User: What are the target and the starting design, and how do they sit together?

Model: The target is the 8-oxo-dGTP pyrophosphatase MutT from Pseudochelatococcus, a NUDIX enzyme, and the binder is a 68-residue helical minibinder.

Target: MEKKKSGYRRQFGALPLRMDDDGRMQVMMITSRETRRWIVPKGWPIKGLSGSQTAAREAREEAGVIGVTGKNPVGAYLYDKRLKDGGSTRCYVELYPLWVMDSAPEWLEASQREIEWLPVDRAAERAGDASLGHLLRAVSDRGLPRSSHKLYRKAQKARR

Starting binder: SEREEMVAYLKAAIRGLLQDGHEVDEELLMEYANAYRRAYEAPFTPDELRRTARRVLREVKEELAREQ

Folding the sequences together gives this model.
């Protein structure tokens, strides 16, 4: 069991991305299962998987999307997670870009979550946590990191 | 500039964290700064990151005090 020293626990999540026909970047948002807040796919570290690999698996399981996932994050956010015992813990979520290539017809959590594609600026307004909203606003204003732009080009080629 | 972009990112991060009711200290902000450095492959040394985090935290607290 790995111990945390800072009073928050680490998670990894995916920022599922696509470009619409007008060249505008969209992000997929999903609802949390219990509070129905608009968030992105995320979860605890998985033994033997990197952060980006964990993010990709969470995206598949929670949102039914498969794609090309970057090795570098696009940013991070913090949220309070309710525990089964009624307490809470703070979770620091590193987000990895995932350019969506395909959608599964069925996935593990399909009946438990709503899914919506939104322009990034609208996703920022919709986010259930202000720190996620500010991350999305930064992406909308600045664009994605250079490494994510290279990833987009790879995903475009892979569609052939 | 790269420094101006990081300062804007960190200030937005602090405001979001405070709006969500989180305490923000230098160490948490260093996590955000390191995440930014990794994401954008920004060429900042650890000392530069810490100085920037300290400056940003002070500036946002002052800005919020004026908004009250």
């Amino acid at each position: 069991m790995e111990k945390k020293k800072s009073g928050y626990r680490r998670q990894f999540g995916a920022l599922p991305l696509r470009m619409d026909d007008d060249g505008r970047m969209q992000v997929m948002m999903i609802t949390s299962r219990e509070t129905r807040r608009w968030i992105v796919p995320k979860g605890w570290p998985i033994k033997g998987l990197s952060g980006s690999q964990t993010a990709a698996r969470e995206a598949r399981e929670e949102a039914g999307v498969i794609g090309v996932t970057g090795k570098n994050p696009v940013g991070a956010y913090l949220y309070d997670k309710r525990l089964k015992d009624g307490g809470s813990t703070r979770c620091y979520v590193e987000l990895y870009p995932l350019w969506v290539m395909d959608s599964a017809p069925e996935w593990l959590e399909a009946s438990q979550r709503e899914i919506e594609w939104l322009p990034v600026d609208r996703a920022a307004e919709r986010a259930g946590d202000a720190s996620l909203g500010h991350l999305l606003r930064a992406v909308s204003d600045r664009g994605l990191p250079r490494s994510s732009h290279k990833l987009y080009r790879k995903a475009q080629k892979a569609r052939r | 500039s790269e420094r101006e972009e990081m300062v804007a990112y960190l200030k937005a991060a602090i405001r979001g964290l405070l709006q969500d009711g989180h305490e923000v200290d230098e160490e948490l902000l260093m996590e955000y700064a390191n995440a930014y450095r990794r994401a954008y492959e920004a060429p900042f040394t650890p000392d530069e990151l810490r100085r920037t985090a300290r400056r940003v935290l002070r500036e946002v607290k002052e800005e919020l005090a004026r908004e009250q």

Every structure and effect here is computed, and none is confirmed by experiment. The binder's second helix lies along the target's strands, from Pro73 to Leu78 and around Tyr92 and Glu94. Its first helix runs past the target's Ala130, His134 and Arg142, and the loop between them reaches the target's Arg90. Each mutant carries swaps in the binder and is compared with the template, the best design so far.

User: Is the binder weaker or stronger with His22Lys?

Model: Much weaker, by prediction. The binder's His22, in the loop, rests against target Leu78, Tyr79 and Arg90, while the mutant has no reliable placement. Lysine probably packs less well than a flat ring, and it brings a positive charge toward that arginine.

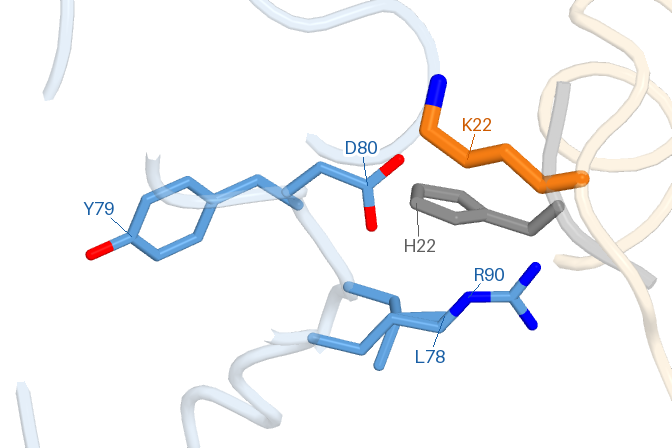
His22Lys beside target Leu78, Tyr79 and Arg90, with the old side chain gray, the new one orange and target residues blue. The close-ups each come from a single predicted structure, whose polar contacts are dashed; the discussion ignores those that don't recur across predictions.

User: What is the expected affinity change for Asp20Asn?

Model: A large predicted decrease. The binder's Asp20, on the first helix, hydrogen-bonds to the backbone of target Ala130 and Ser131. Asparagine would remove a like-charge encounter with target Asp129, yet the docking becomes uncertain. A carboxylate may be the better acceptor for those backbone groups.

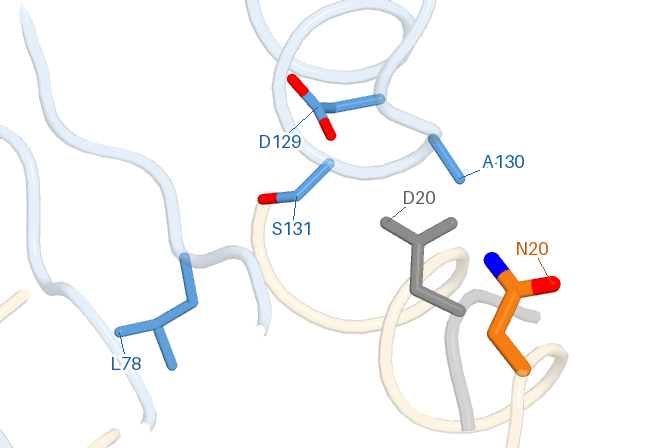
Asp20Asn near target Asp129, Ala130 and Ser131.

User: Which direction does binding move with Glu5Asn + Tyr36Met + Ala39Asp?

Model: Sharply downward in the prediction, with no dependable complex. The binder's Glu5 forms a salt bridge with target Arg142, and its Tyr36 hydrogen-bonds to the same residue. The swaps remove both groups and put a charge where Ala39 meets the target's nonpolar Val74. Any of them could be responsible.

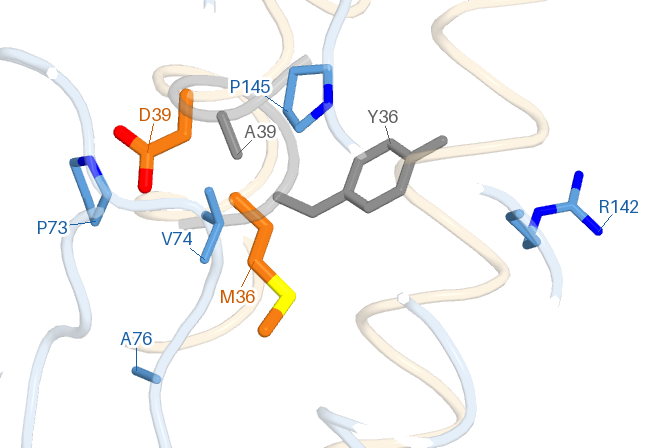
Ala39Asp and Tyr36Met with target Pro73, Val74, Ala76 and Arg142.

User: Does Arg15Leu + Gln19Asn + Leu28Met strengthen binding?

Model: No, modelled binding gets far weaker. In the template, Arg15 only grazes target His134, Gln19 lies against target Ala130, and Leu28 meets target Tyr8. The mutant's position is too uncertain to show which change matters.

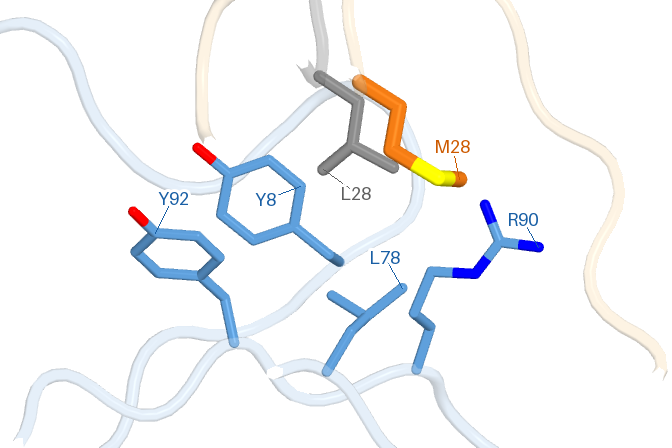
Leu28Met among target Tyr8, Leu78, Arg90 and Tyr92.

User: Does Leu17His + Tyr32Ala + Arg38Lys reduce binding?

Model: Yes, predicted binding falls steeply, and no clear arrangement emerges. The binder's Leu17 touches target Leu78, Tyr32 hydrogen-bonds to that residue's backbone, and Arg38 pairs with target Glu94. Lysine keeps the charge, so the lost packing around target Leu78 is a plausible cause, though it is not isolated.

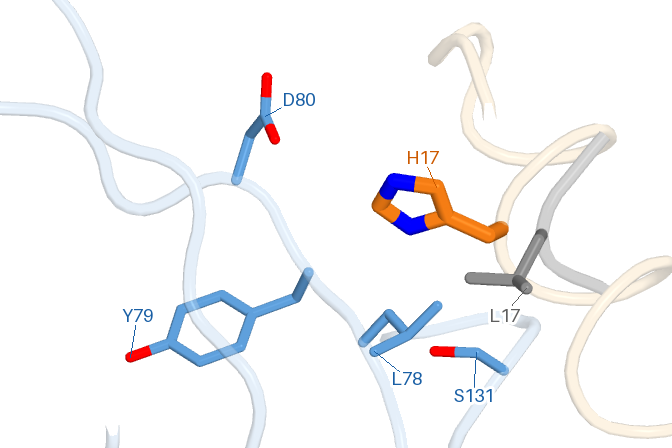
Leu17His near target Leu78, Tyr79 and Ser131.

User: Does Asp20Thr impair binding?

Model: Yes, it is predicted to be badly impaired, with no settled fit. Threonine can hydrogen-bond, but it is uncharged and branched close to the backbone. As with asparagine, polarity alone seems unable to replace aspartate's hold on target Ala130 and Ser131.

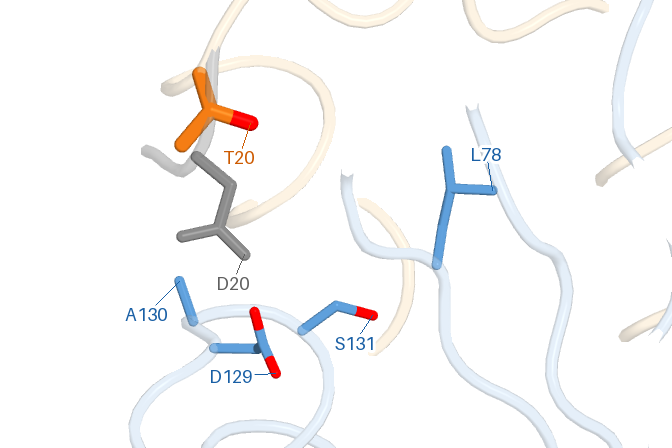
Asp20Thr near target Asp129, Ala130 and Ser131.

User: Weaker or stronger with Asp20Ile + Glu27Ala + Tyr36His?

Model: Far weaker in the model, which cannot place the binder reliably. Isoleucine cannot make Asp20's side-chain hydrogen bonds, histidine shortens position 36's reach toward target Arg142, and Glu27 only brushes target Tyr8. The result fits the other Asp20 swaps, although the effects are mixed here.

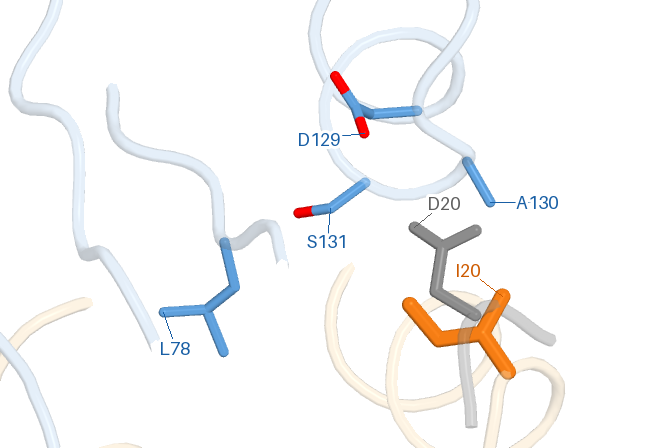
Asp20Ile near target Asp129, Ala130 and Ser131.

User: What affinity change is expected for Ala39Ile?

Model: A large computed decrease. The binder's Ala39, late in the second helix, sits against target Val74. Isoleucine is also nonpolar, yet the complex becomes uncertain, which suggests this spot favors a small side chain.

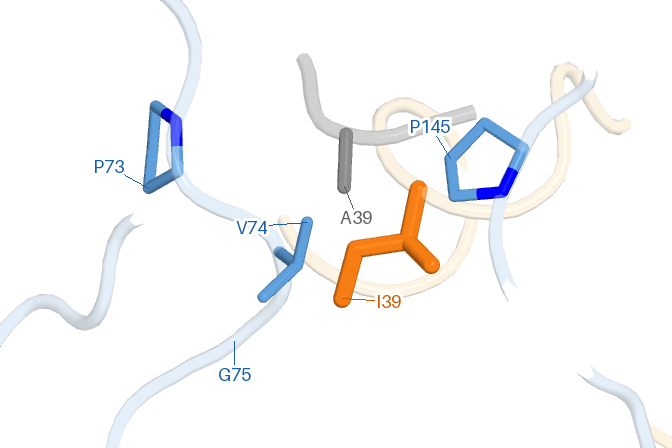
Ala39Ile facing target Pro73, Val74, Gly75 and Pro145.

User: Which way does binding move with Glu2Phe + Glu23Ile + Tyr36Pro?

Model: Downward, by prediction, without a trustworthy pose. The binder's Glu2 and Tyr36 both engage target Arg142, and their replacements cannot offer the same polar bonds. Proline may also disturb the second helix. Glu23 bonds to target Arg90 through its backbone, so its side chain's role is unclear.

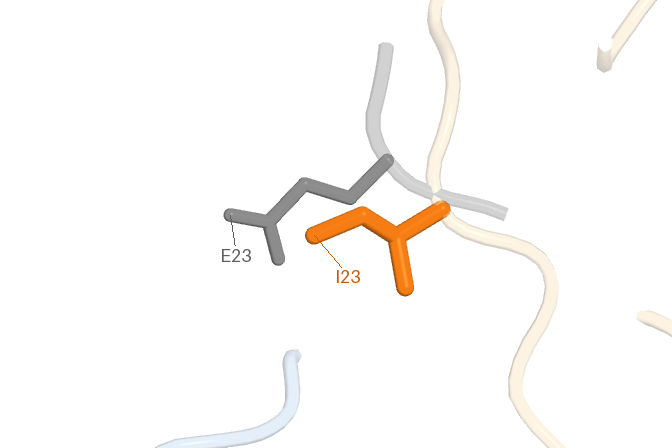
Glu23Ile, with no target residue close enough to be drawn.

User: Does Arg15Glu + Tyr40Arg + Glu41Leu strengthen binding?

Model: No, it is predicted to weaken, and the placement is doubtful. The binder's Tyr40 lies on target Arg142 and Pro145 and bonds to the backbone of target Gly143. Arginine there may be repelled by this positive patch. The binder's Arg15 and Glu41 hardly touch the target, but their swaps could contribute.

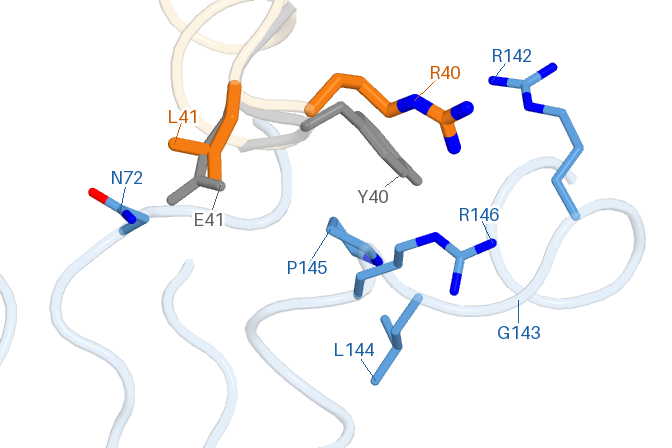
Tyr40Arg and Glu41Leu near target Asn72, Arg142, Pro145 and Arg146.

User: Does His22Val + Ala39Phe + Glu41Trp reduce binding?

Model: Yes, greatly, according to the prediction, and no convincing complex forms. Valine removes the loop's ring from target Leu78 and Tyr79, phenylalanine may crowd target Val74, and tryptophan adds bulk near target Asn72. Positions 22 and 39 are each sensitive alone, so either might suffice.

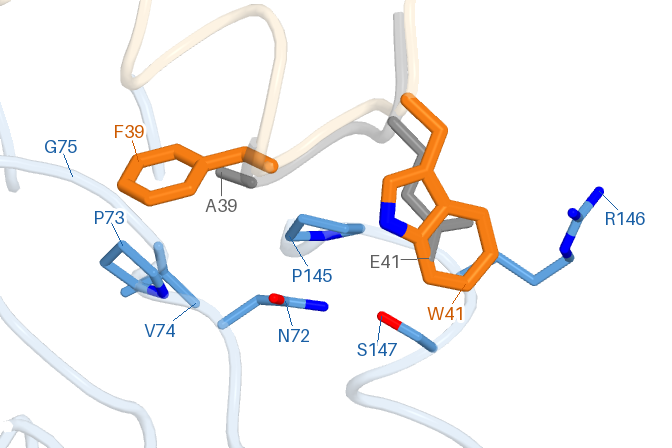
Ala39Phe and Glu41Trp near target Asn72, Pro73, Val74 and Pro145.

User: Does Leu17Gly impair binding?

Model: Yes, predicted binding is severely impaired, and the docking is unresolved. Glycine removes the side chain that meets target Leu78 and may loosen the binder's first helix. Either could explain the loss.

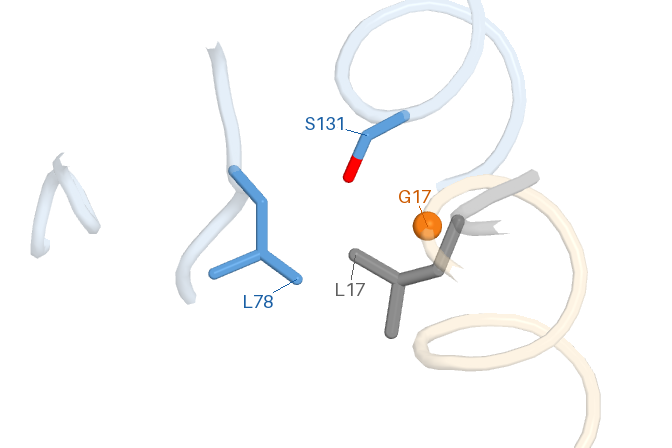
Leu17Gly near target Leu78 and Ser131.

User: Is the binder weaker or stronger with Lys61Arg?

Model: Much stronger, by prediction, and this mutant becomes the template. Position 61 is on the third helix and has no steady target contact with either side chain. Elsewhere, the binder's Glu2 gains a salt bridge with target Arg146, and Tyr9 engages target Arg142 and Gly143. Its Asp20 moves away from target Asp129, and Gln19 leaves target Ala130. The effect appears indirect, and the contacts do not explain how the swap causes it.

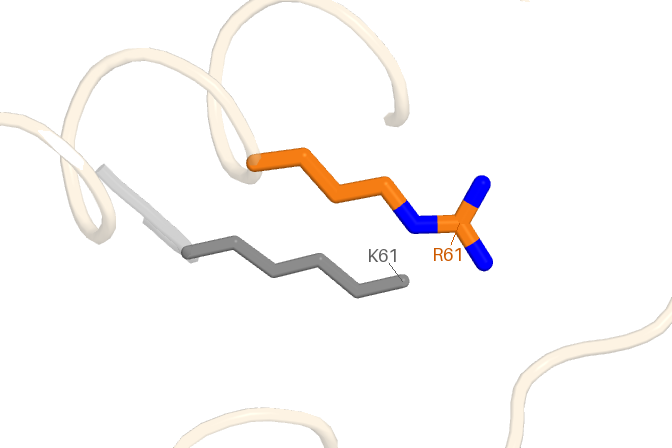
Lys61Arg, with no target residue close enough to be drawn.

User: What is the expected affinity change for Leu28Phe?

Model: A large predicted decrease. In the new template, Leu28 packs against target Tyr8 and Leu78. Phenylalanine keeps both and reaches target Tyr92, but the binder's Glu31 loses its packing there. The ring may displace a neighbor from a space that leucine already fills well.

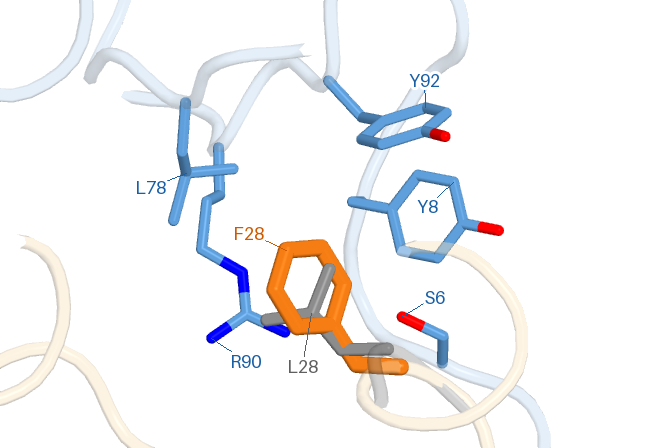
Leu28Phe among target Tyr8, Leu78, Arg90 and Tyr92.

User: Which direction does binding move with Tyr9Ala + Glu31Ala + Ala35Val?

Model: Upward in the prediction, so all three swaps join Lys61Arg in the template. The binder's Ala35 only skims the strands, whereas Val35 packs against target Pro73, Gly75, Ala76 and Glu94. Ala31 still touches target Tyr92 but gives up glutamate's bonds to target Tyr8 and Arg10, and the binder's Asp25 now bonds to target Ser6 and Tyr8. Ala9 loses most of tyrosine's contact around target Arg142. Better filling by valine may outweigh the losses, but no swap can be credited alone.

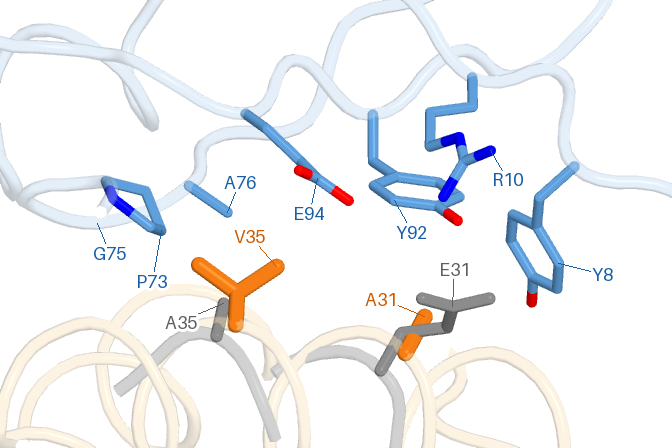
Ala35Val and Glu31Ala with target Tyr8, Arg10, Pro73, Gly75, Tyr92 and Glu94.

User: Does Leu17Ile + Glu27Arg + Ala39Ile strengthen binding?

Model: No, computed binding gets weaker. The binder's Ile17 still meets target Leu78, Arg27 adds a bond to the backbone of target Tyr8, and Ile39 extends to target Pro145. However, Asp25 lets go of target Tyr8, and Tyr32 leaves target Tyr77. Bulk at 39 may shift the helix, consistent with Ala39Ile alone.

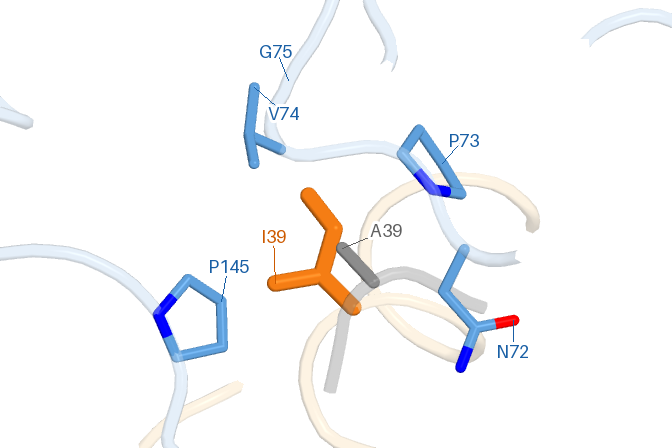
Ala39Ile beside target Pro73, Val74 and Pro145.

User: Does Ala12Ile + Glu23Pro + Tyr32Phe reduce binding?

Model: No, predicted binding holds about level, and the template stays. The binder's Phe32 keeps tyrosine's packing on target Ala76 and Tyr77 but loses the bond to target Leu78's backbone. Positions 12 and 23 remain marginal contacts. The ring at 32 may matter more than its hydroxyl, though new contacts from Glu5 and Glu27 could be compensating.

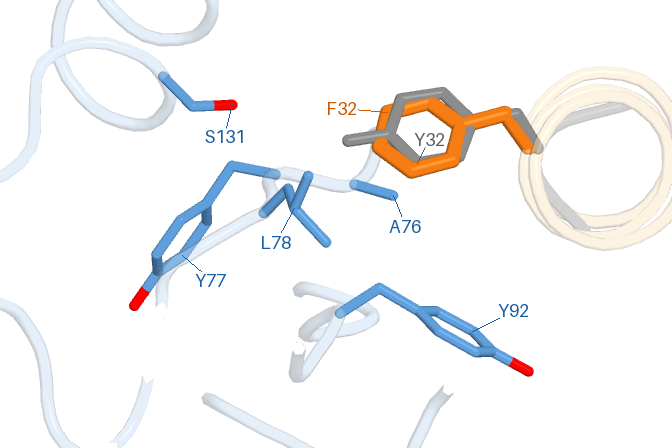
Tyr32Phe beside target Ala76, Tyr77 and Leu78.

User: Does Ala12Phe impair binding?

Model: No, modelled binding is left about the same, so the swap is not kept. The binder's Ala12 scarcely reaches target Arg142, while phenylalanine packs on target His134, Ala138 and Arg142. Meanwhile, Asp25 loses its bond to target Ser6, and Ala39 leaves target Pro73. There seems to be room here, with no net reward for filling it.

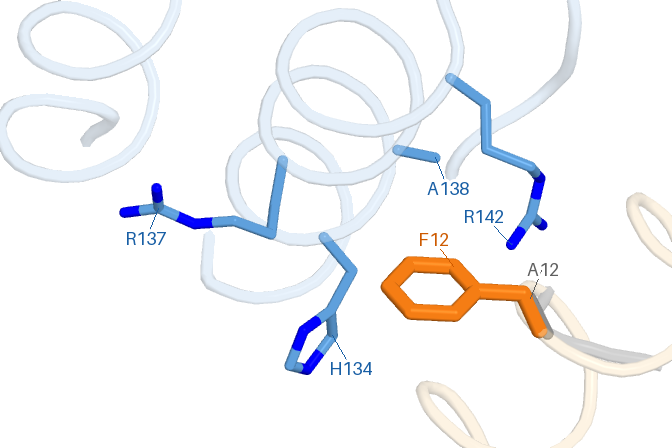
Ala12Phe near target His134, Ala138 and Arg142.

User: Weaker or stronger with Asp20Asn + Leu28Tyr + Ala39Met?

Model: Far weaker, by prediction. In this template Asp20 hydrogen-bonds to target His134, whereas asparagine only rests on target Ala130. The binder's Tyr28 adds contacts with target Gly7 and Arg90, and Met39 reaches target Pro145, but Asp25 loses target Ser6 and Tyr8. Each swap resembles an earlier costly one, so all may contribute.

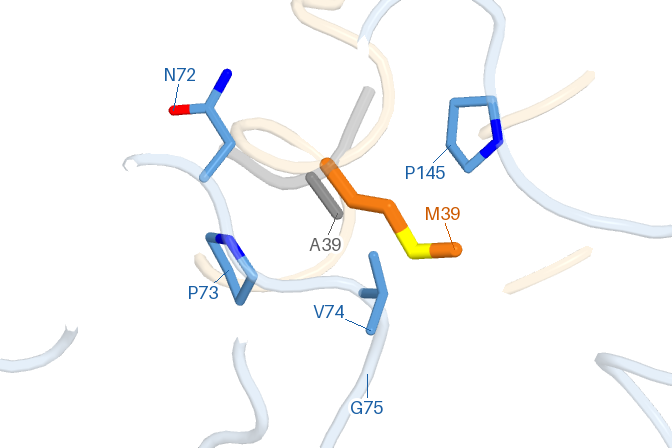
Ala39Met beside target Pro73, Val74 and Pro145.

User: Which design is best overall?

Model: The one carrying Tyr9Ala + Glu31Ala + Ala35Val + Lys61Arg. Its predicted binding is far better than the starting design's, and its interface is modelled with confidence.

Final binder: SEREEMVAALKAAIRGLLQDGHEVDEELLMAYANVYRRAYEAPFTPDELRRTARRVLREVREELAREQ

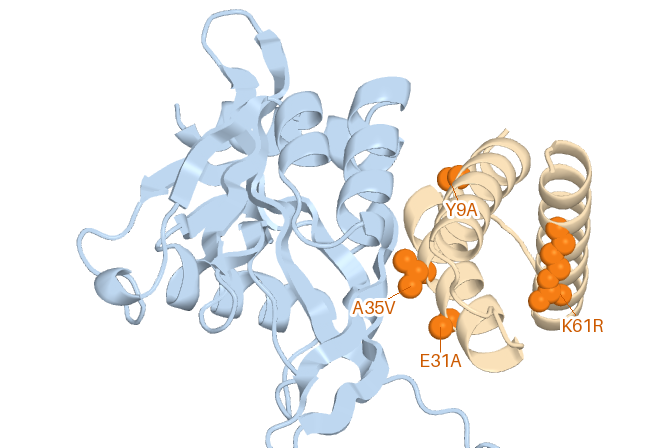
The whole final complex, with the target pale blue, the binder pale orange and side chains that differ from the start as orange spheres.

User: What does this target want from a binder?

Model: The predictions favor a helix fitted closely to the target's strands. On the binder, that means leucine at 28 against target Tyr8 and Leu78, an aromatic ring at 32 over target Ala76 and Tyr77, and alanine at 39 against target Val74. Valine at 35 and alanine at 31 fit well, though their benefit appears only together with Tyr9Ala. The binder's Leu17 and His22 also cover target Leu78, and both look worth keeping.

Around this core, the predictions favor aspartate at 20, near target His134. The best design also pairs Asp25 with target Ser6 and Tyr8, Tyr36 with target Ala76's backbone, Arg38 with target Glu94, and Glu5 with target Arg146, while Tyr40 rests on target Pro145. None of these five is tested alone. Arginine at 61 is favored for reasons the interface does not reveal, and position 12 tolerates larger nonpolar residues.

The predictions disfavor enlarging 39, putting a ring at 28, removing the charge at 20, stripping the side chain from 17, or placing lysine at 22. Extra contacts from a bulkier residue bring no predicted gain when its neighbors lose theirs.